Designing a minibinder for a GntR-type helix-turn-helix protein

The target is an HTH gntR-type domain-containing protein from Actinomycetes, possibly a single domain of it. Its site spans helices, loops and strands, mixing charged side chains with hydrophobic patches and exposed backbone.

Target sequence: MMEFDPTRPKWQQIADVIRQRIASGEYPARHLVSEVRLESEFGVARTTVRKATAELRDEGLIVTTRGMGSFVSDRNPPEGERQGAE

Starting binder, 74 residues: NKYNLSIEEQANIVLDKMKDLFYKFLEENLGIKEDPEADDEQYTGAQAFIDKTFKKLYPKMLKITVKILKIINQ

Predicted starting complex, target first:
């Protein structure tokens, strides 16, 4: 369980962790960003996870595919491939 | 596998949908509304109980869902 800095909102700290995982390649393009998994991993409320993922979506780092969920965005579209959130 | 989803990822999609449907059912049939602006410290009542219960059960629900998906894919 991650220890949160009490001087900052939890959703912001969660967004920072996910952003770093995306930047490092730990979360590659098209990696699933699951709300229930993140709730369990960070020990936070559903709304807290949703605030974090909304921020990441606004930044273009994740995209939501109706009926499937949210996935890490492609920074460059794969050659000949148009699957997932794009 | 067209989307390169692992079995665990597929299971998490199922669980995400199950939780969304459960909240929708509660709103439509029992009048229990989710407060989308509440954070962890502001969660009270039914919303807090439901959220805590799902987190507690998540590891077992994930294992069960994975087993079911493996059977379907045989």
């Amino acid at each position: 369980m991650m220890e949160f800095d009490p001087t900052r909102p939890k959703w912001q700290q969660i967004a920072d962790v996910i952003r770093q995982r995306i930047a490092s390649g730990e979360y590659p393009a098209r990696h699933l960003v699951s709300e229930v998994r993140l709730e369990s991993e960070f020990g936070v409320a559903r709304t807290t996870v949703r605030k974090a993922t909304a921020e990441l979506r606004d930044e273009g780092l994740i995209v939501t595919t109706r009926g499937m969920g949210s996935f890490v965005s492609d920074r460059n579209p794969p050659e000949g491939e148009r699957q997932g959130a794009e | 596998n067209k989307y390169n989803l692992s079995i665990e990822e597929q299971a998490n999609i199922v669980l995400d949908k199950m939780k969304d449907l459960f909240y929708k059912f509660l709103e439509e049939n029992l009048g229990i509304k989710e407060d989308p602006e509440a954070d962890d410290e502001q969660y009270t009542g039914a919303q807090a109980f439901i959220d805590k219960t799902f987190k507690k059960l998540y590891p077992k629900m994930l294992k069960i869902t994975v087993k079911i998906l493996k059977i379907i894919n045989q």

Every structure here is a model, and every binding outcome is predicted from such models rather than measured. Each candidate is made from, and compared with, the best design so far, called the reference. All replacements are in the binder.

Q: Does D35N+P36E+L62R bring about stronger binding than that of the starting design?

A: No, predicted binding weakens, and the reference stays. Binder loop positions 35 and 36 only graze target Thr47 before and after, while the new Arg62 in the second helix just reaches target Val36. These marginal contacts do not explain the loss.

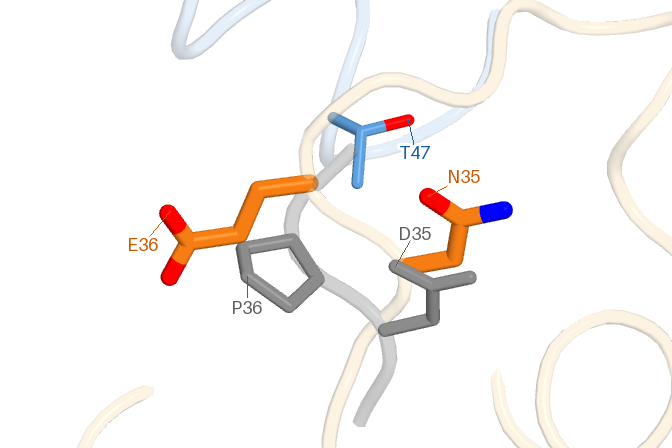
P36E and D35N beside target Thr47, with old side chains gray, new ones orange and target residues blue. The close-ups each come from a single predicted structure, whose polar contacts are dashed; a bond that most other predictions lack is treated as absent in the text.

Q: Does K19R+E34V weaken the interaction with the target?

A: Yes, the modelled interaction is far weaker. Binder Lys19 forms a salt bridge with target Glu39, and binder Glu34 with target Arg46, but the candidate cannot be placed reliably. Valine cannot form a salt bridge and arginine may fit differently, so either could contribute.

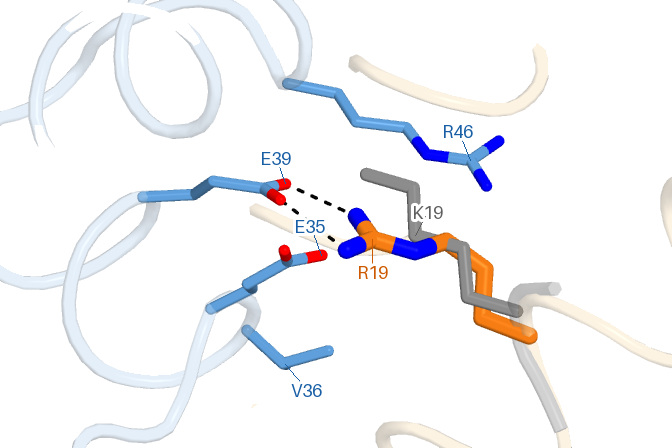
K19R with target Glu35, Val36, Glu39 and Arg46.

Q: What is the binding consequence of I13T+K55I?

A: Greatly enhanced predicted binding, and this becomes the reference. In the binder's second helix, Lys55 lies against target Glu39 and hydrogen-bonds to the Val44 backbone. Ile55 instead covers target Glu39, Ser40 and Gly43, a surface that plausibly suits a branched, nonpolar side chain. In the first helix, Thr13 makes lighter contact with target Leu32 and Met68 than isoleucine does. Neither replacement can take the credit alone.

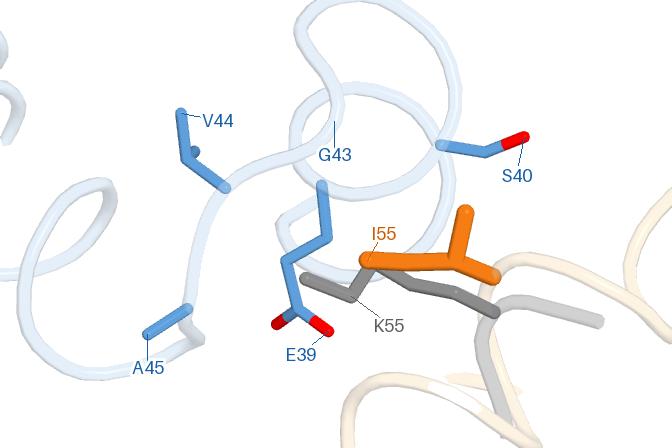
K55I with target Glu39, Ser40, Gly43, Val44 and Ala45.

Q: Will the target be bound less tightly after N12R+I55L?

A: Yes, far less tightly in the prediction. Binder Arg12 keeps asparagine's contact with target Ser34 but brings a positive charge beside target Arg37. Binder Leu55 holds target Ser40 while letting go of Glu39 and Gly43. Repulsion and poorer shape fit are both plausible causes.

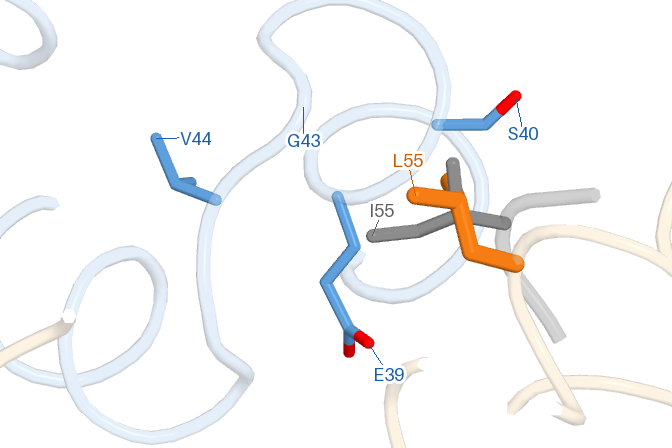
I55L with target Glu39, Ser40, Gly43 and Val44.

Q: Does T13L+P36A+Q47M give stronger binding than the reference?

A: No, computed binding weakens. Binder Leu13 rests more fully on target Leu32 and Met68, Ala36 remains peripheral, and Met47 loses a faint contact with target Thr47. Binder Asp51 also loses its hydrogen bond to the target Arg46 backbone, which may outweigh the added hydrophobic contact.

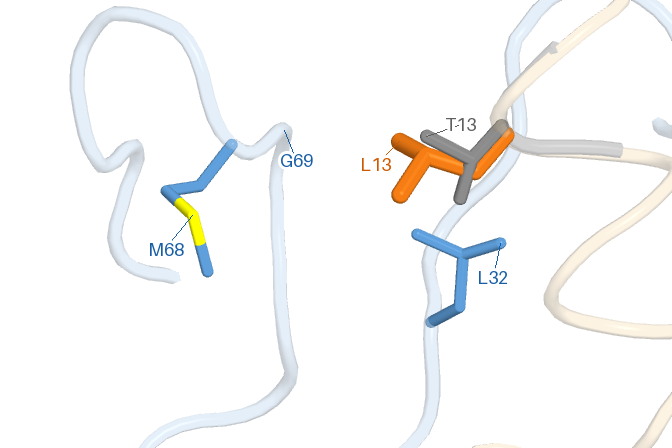
T13L with target Leu32, Met68 and Gly69.

Q: Does K19V+D51Y weaken the interaction?

A: No, the predicted interaction is essentially unaffected, and the reference is kept. Binder Val19 still meets target Val36 but gives up Arg46 and the salt bridge to Glu39. Binder Tyr51 trades a backbone hydrogen bond for contact with target Val44 and Ala45, and removes a negative charge near target Glu39. Gains and losses may cancel.

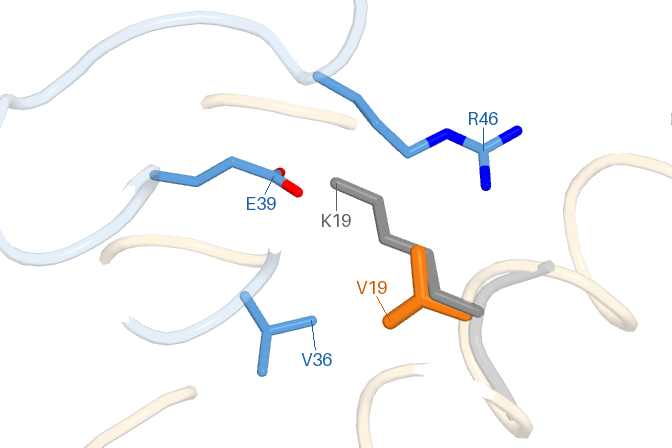
K19V with target Val36, Glu39 and Arg46.

Q: In brief, what does L5Y+T13I+K19E do to binding?

A: Predicted binding is greatly reduced. Binder Tyr5 makes fuller contact with target Phe71, as does Ile13 with target Leu32 and Met68. Binder Glu19 pairs with target Arg46, but replaces lysine's attraction to target Glu39 with a like charge near both Glu35 and Glu39. That repulsion may contribute, along with backbone hydrogen bonds lost elsewhere.

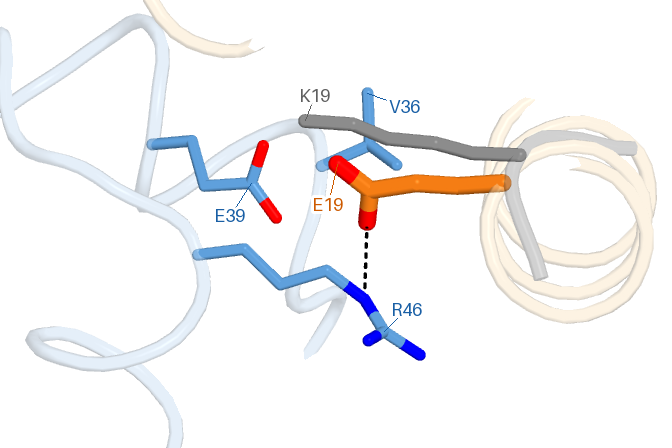
K19E with target Val36, Glu39 and Arg46.

Q: Will the target be held less tightly after E9N+P36I+D40S?

A: Yes, it is expected to be held far less tightly. Binder Asp40 hydrogen-bonds to target Thr48 and the Ala45 backbone, whereas the shorter Ser40 makes no lasting contact. Binder Asn9 loses glutamate's bond to the target Leu32 backbone, and Ile36 stays marginal. Losing these polar anchors is the likely cost.

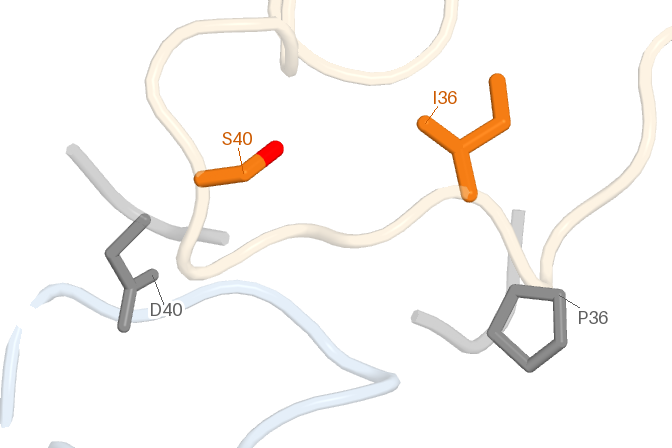
D40S and P36I, with the old binder laid onto the new pose and no target residue close enough to draw.

Q: Does D16N+D35G strengthen binding?

A: No, modelled binding weakens sharply. Binder Asp16 hydrogen-bonds to target Ser34 and the backbone of Glu35 and Val36, and Asn16 loses the Glu35 bond. Backbone amides at the start of a helix generally favor a carboxylate, which may matter here. Binder Gly35 still only skims target Thr47, though nearby backbone bonds rearrange.

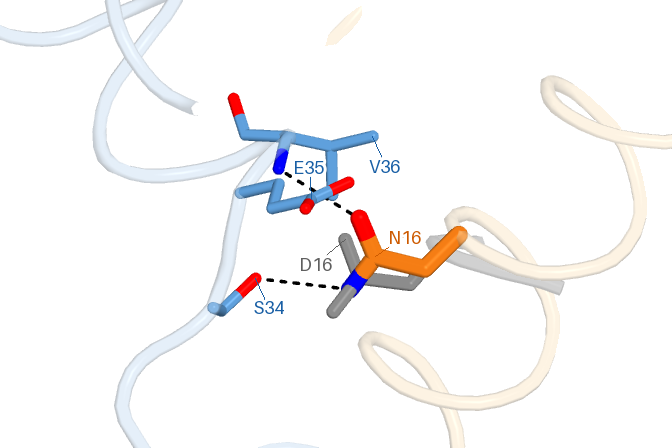
D16N with target Ser34, Glu35 and Val36.

Q: Does E9S+E41A+Y58W weaken the interaction?

A: Yes, the predicted interaction is much weaker. In the reference, binder Glu9 bonds to the target Leu32 backbone, binder Glu41 has no stable partner, and binder Tyr58 lies across target Val36, Arg37 and Ser40. The candidate finds no dependable placement, so its contacts cannot identify the cause.

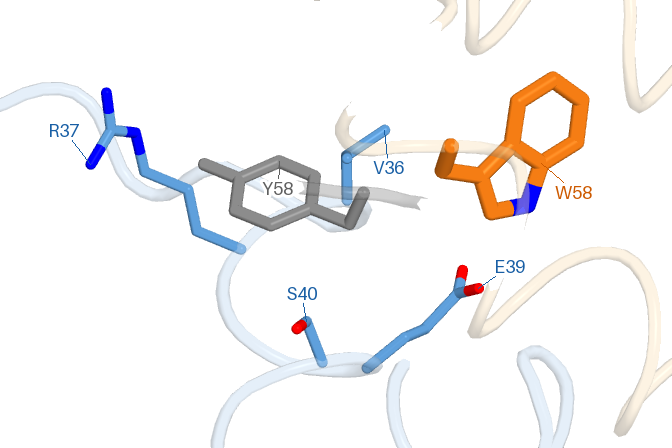
Y58W with target Val36, Arg37, Glu39 and Ser40.

Q: What is the consequence of N12D+F22L+Y43V for binding?

A: Enhanced predicted binding, and all three replacements join the reference. Binder Asp12 keeps the contact with target Ser34 and adds a salt bridge to Arg37, which binder Glu8 now also engages. Binder Leu22 stays off the interface, and Val43 touches target Ala45 as tyrosine does. Charge pairing is the likeliest explanation, although it is not tested alone.

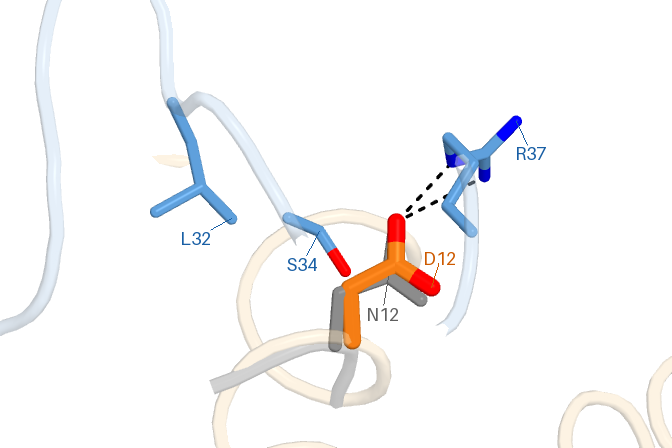
N12D with target Leu32, Ser34 and Arg37.

Q: Will the target be bound less tightly after D12E+Y23R?

A: Yes, less tightly in the model. Binder Glu12 keeps the salt bridge to target Arg37 but no longer nestles against it. Binder Arg23, like tyrosine, lies against target Arg46, now with a charge that probably repels it. Binder Asp20 also loses its bridge to target Arg50.

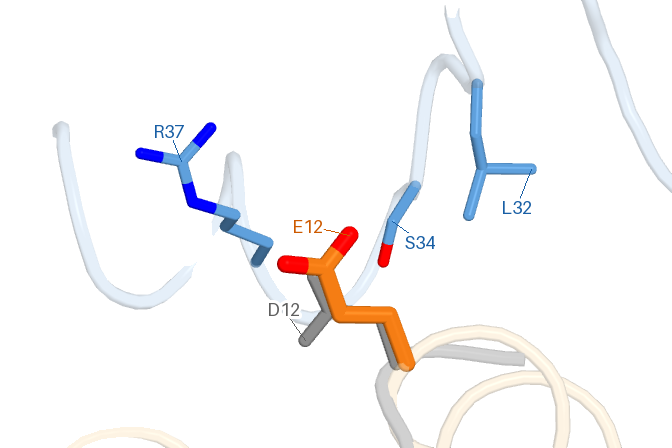
D12E with target Leu32, Ser34 and Arg37.

Q: Does E9Y+E37W+Y58Q bring about stronger binding?

A: No, predicted binding weakens. Binder Tyr9 gains hydrogen bonds to target His31 and the Leu32 backbone, and binder Trp37 preserves its backbone's bond to target Lys51. Binder Gln58, however, lacks tyrosine's hydrogen bond to target Arg37, which also loses its bridge to binder Glu8. A looser hold on that arginine may outweigh the gains.

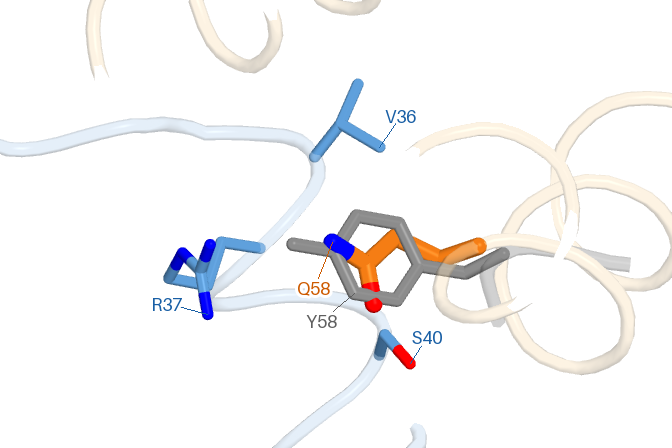
Y58Q with target Val36, Arg37 and Ser40.

Q: Does D16P+P36Q+Y58F weaken the interaction?

A: Yes, the computed interaction is far weaker. Binder Pro16 touches target Val36 but makes none of aspartate's hydrogen bonds, and may distort the first helix. Binder Phe58 covers the same surface as tyrosine without the hydroxyl to bond target Arg37. Binder Gln36 remains at the fringe.

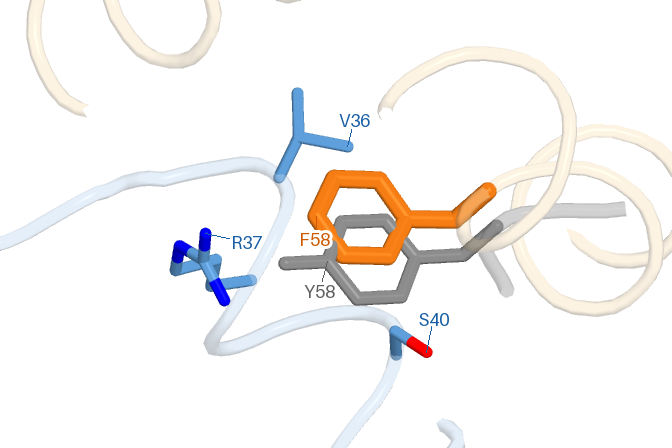
Y58F with target Val36, Arg37 and Ser40.

Q: In brief, how does D12Y+A38Q affect binding?

A: Predicted binding is reduced. Binder Tyr12 spreads onto target Leu32 but forfeits the salt bridge to Arg37, and binder Glu8 and Tyr58 lose their polar links to that arginine too. Binder Gln38 keeps a backbone bond to target Lys51 but loses the one to Thr47. The extra surface apparently does not repay these losses.

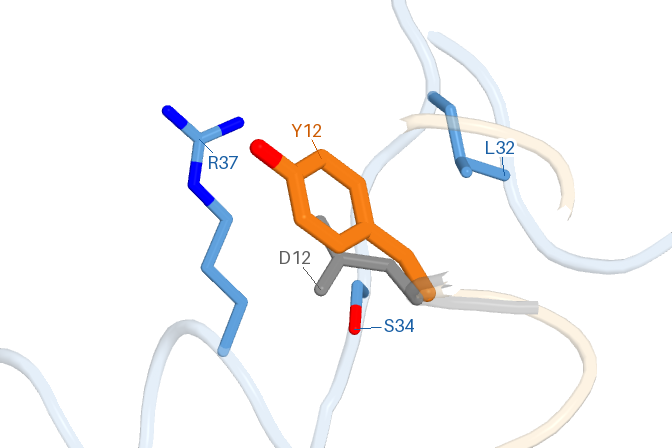
D12Y with target Leu32, Ser34 and Arg37.

Q: Will the target be held less tightly after D12F+V43Y?

A: Yes, far less tightly by prediction. Binder Phe12 leans on target Leu32, Ser34 and Arg37, but the salt bridges from binder positions 8 and 12 disappear. Binder Tyr43 meets target Ala45 just as valine does, so suspicion falls mainly on the lost charge pairing.

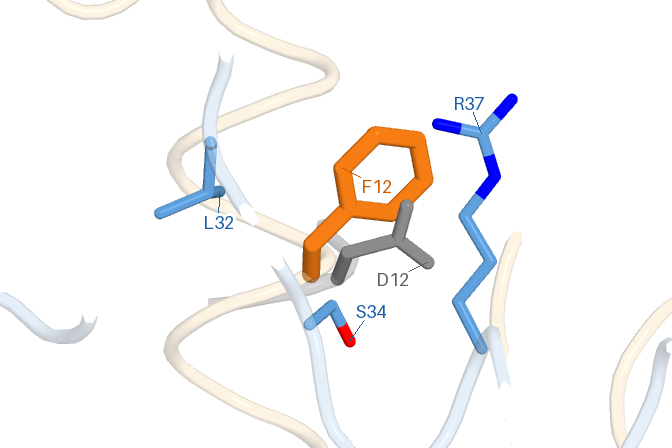
D12F with target Leu32, Ser34 and Arg37.

Q: Does D16E+D20E+D35L give stronger binding than the reference?

A: No, modelled binding weakens. The longer binder Glu16 gains a salt bridge to target Arg50, but loses the bonds to Ser34 and the Glu35 backbone and sits near Glu35's charge. Binder Glu20 keeps the bridges to target Arg46 and Arg50, and binder Leu35 stays marginal. Length seems to matter at position 16, as well as charge.

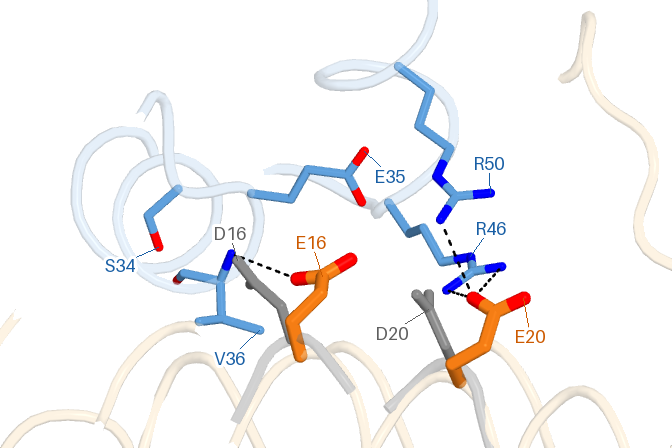
D16E and D20E with target Ser34, Glu35, Val36, Arg46 and Arg50.

The best design overall carries N12D+I13T+F22L+Y43V+K55I and is predicted to bind far better than the start.

Final sequence: NKYNLSIEEQADTVLDKMKDLLYKFLEENLGIKEDPEADDEQVTGAQAFIDKTFIKLYPKMLKITVKILKIINQ

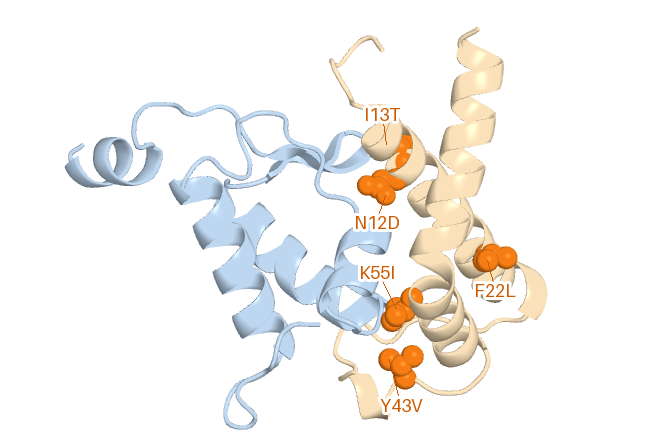
The final complex, with the target pale blue, the binder pale orange and side chains that differ from the start as orange spheres.

Because replacements come in groups, the preferences of single positions are inferences. Along the binder's first helix, the predictions favor well-placed acids: Glu8 and Asp12 against target Arg37, Asp16 at target Ser34 and the adjoining backbone, and Asp20 against target Arg46 and Arg50. In the binder's loop, they favor keeping Asp40 bonded to target Thr48 and the Ala45 backbone. In its second helix, they favor the branched Ile55 over target Glu39, Ser40, Gly43 and Val44, and Tyr58, which offers both a ring and a hydrogen bond to target Arg37. The small Thr13 suffices in the binder, and its Lys19 can give way to valine, at least alongside D51Y.

The predictions disfavor candidates that put positive charge beside target Arg37 or Arg46, or add negative charge near target Glu35 and Glu39. They also go against those with an aromatic ring at binder position 12, or with asparagine, glutamate or proline at position 16. On this surface, extra contact appears to be a poor trade for a well-placed carboxylate.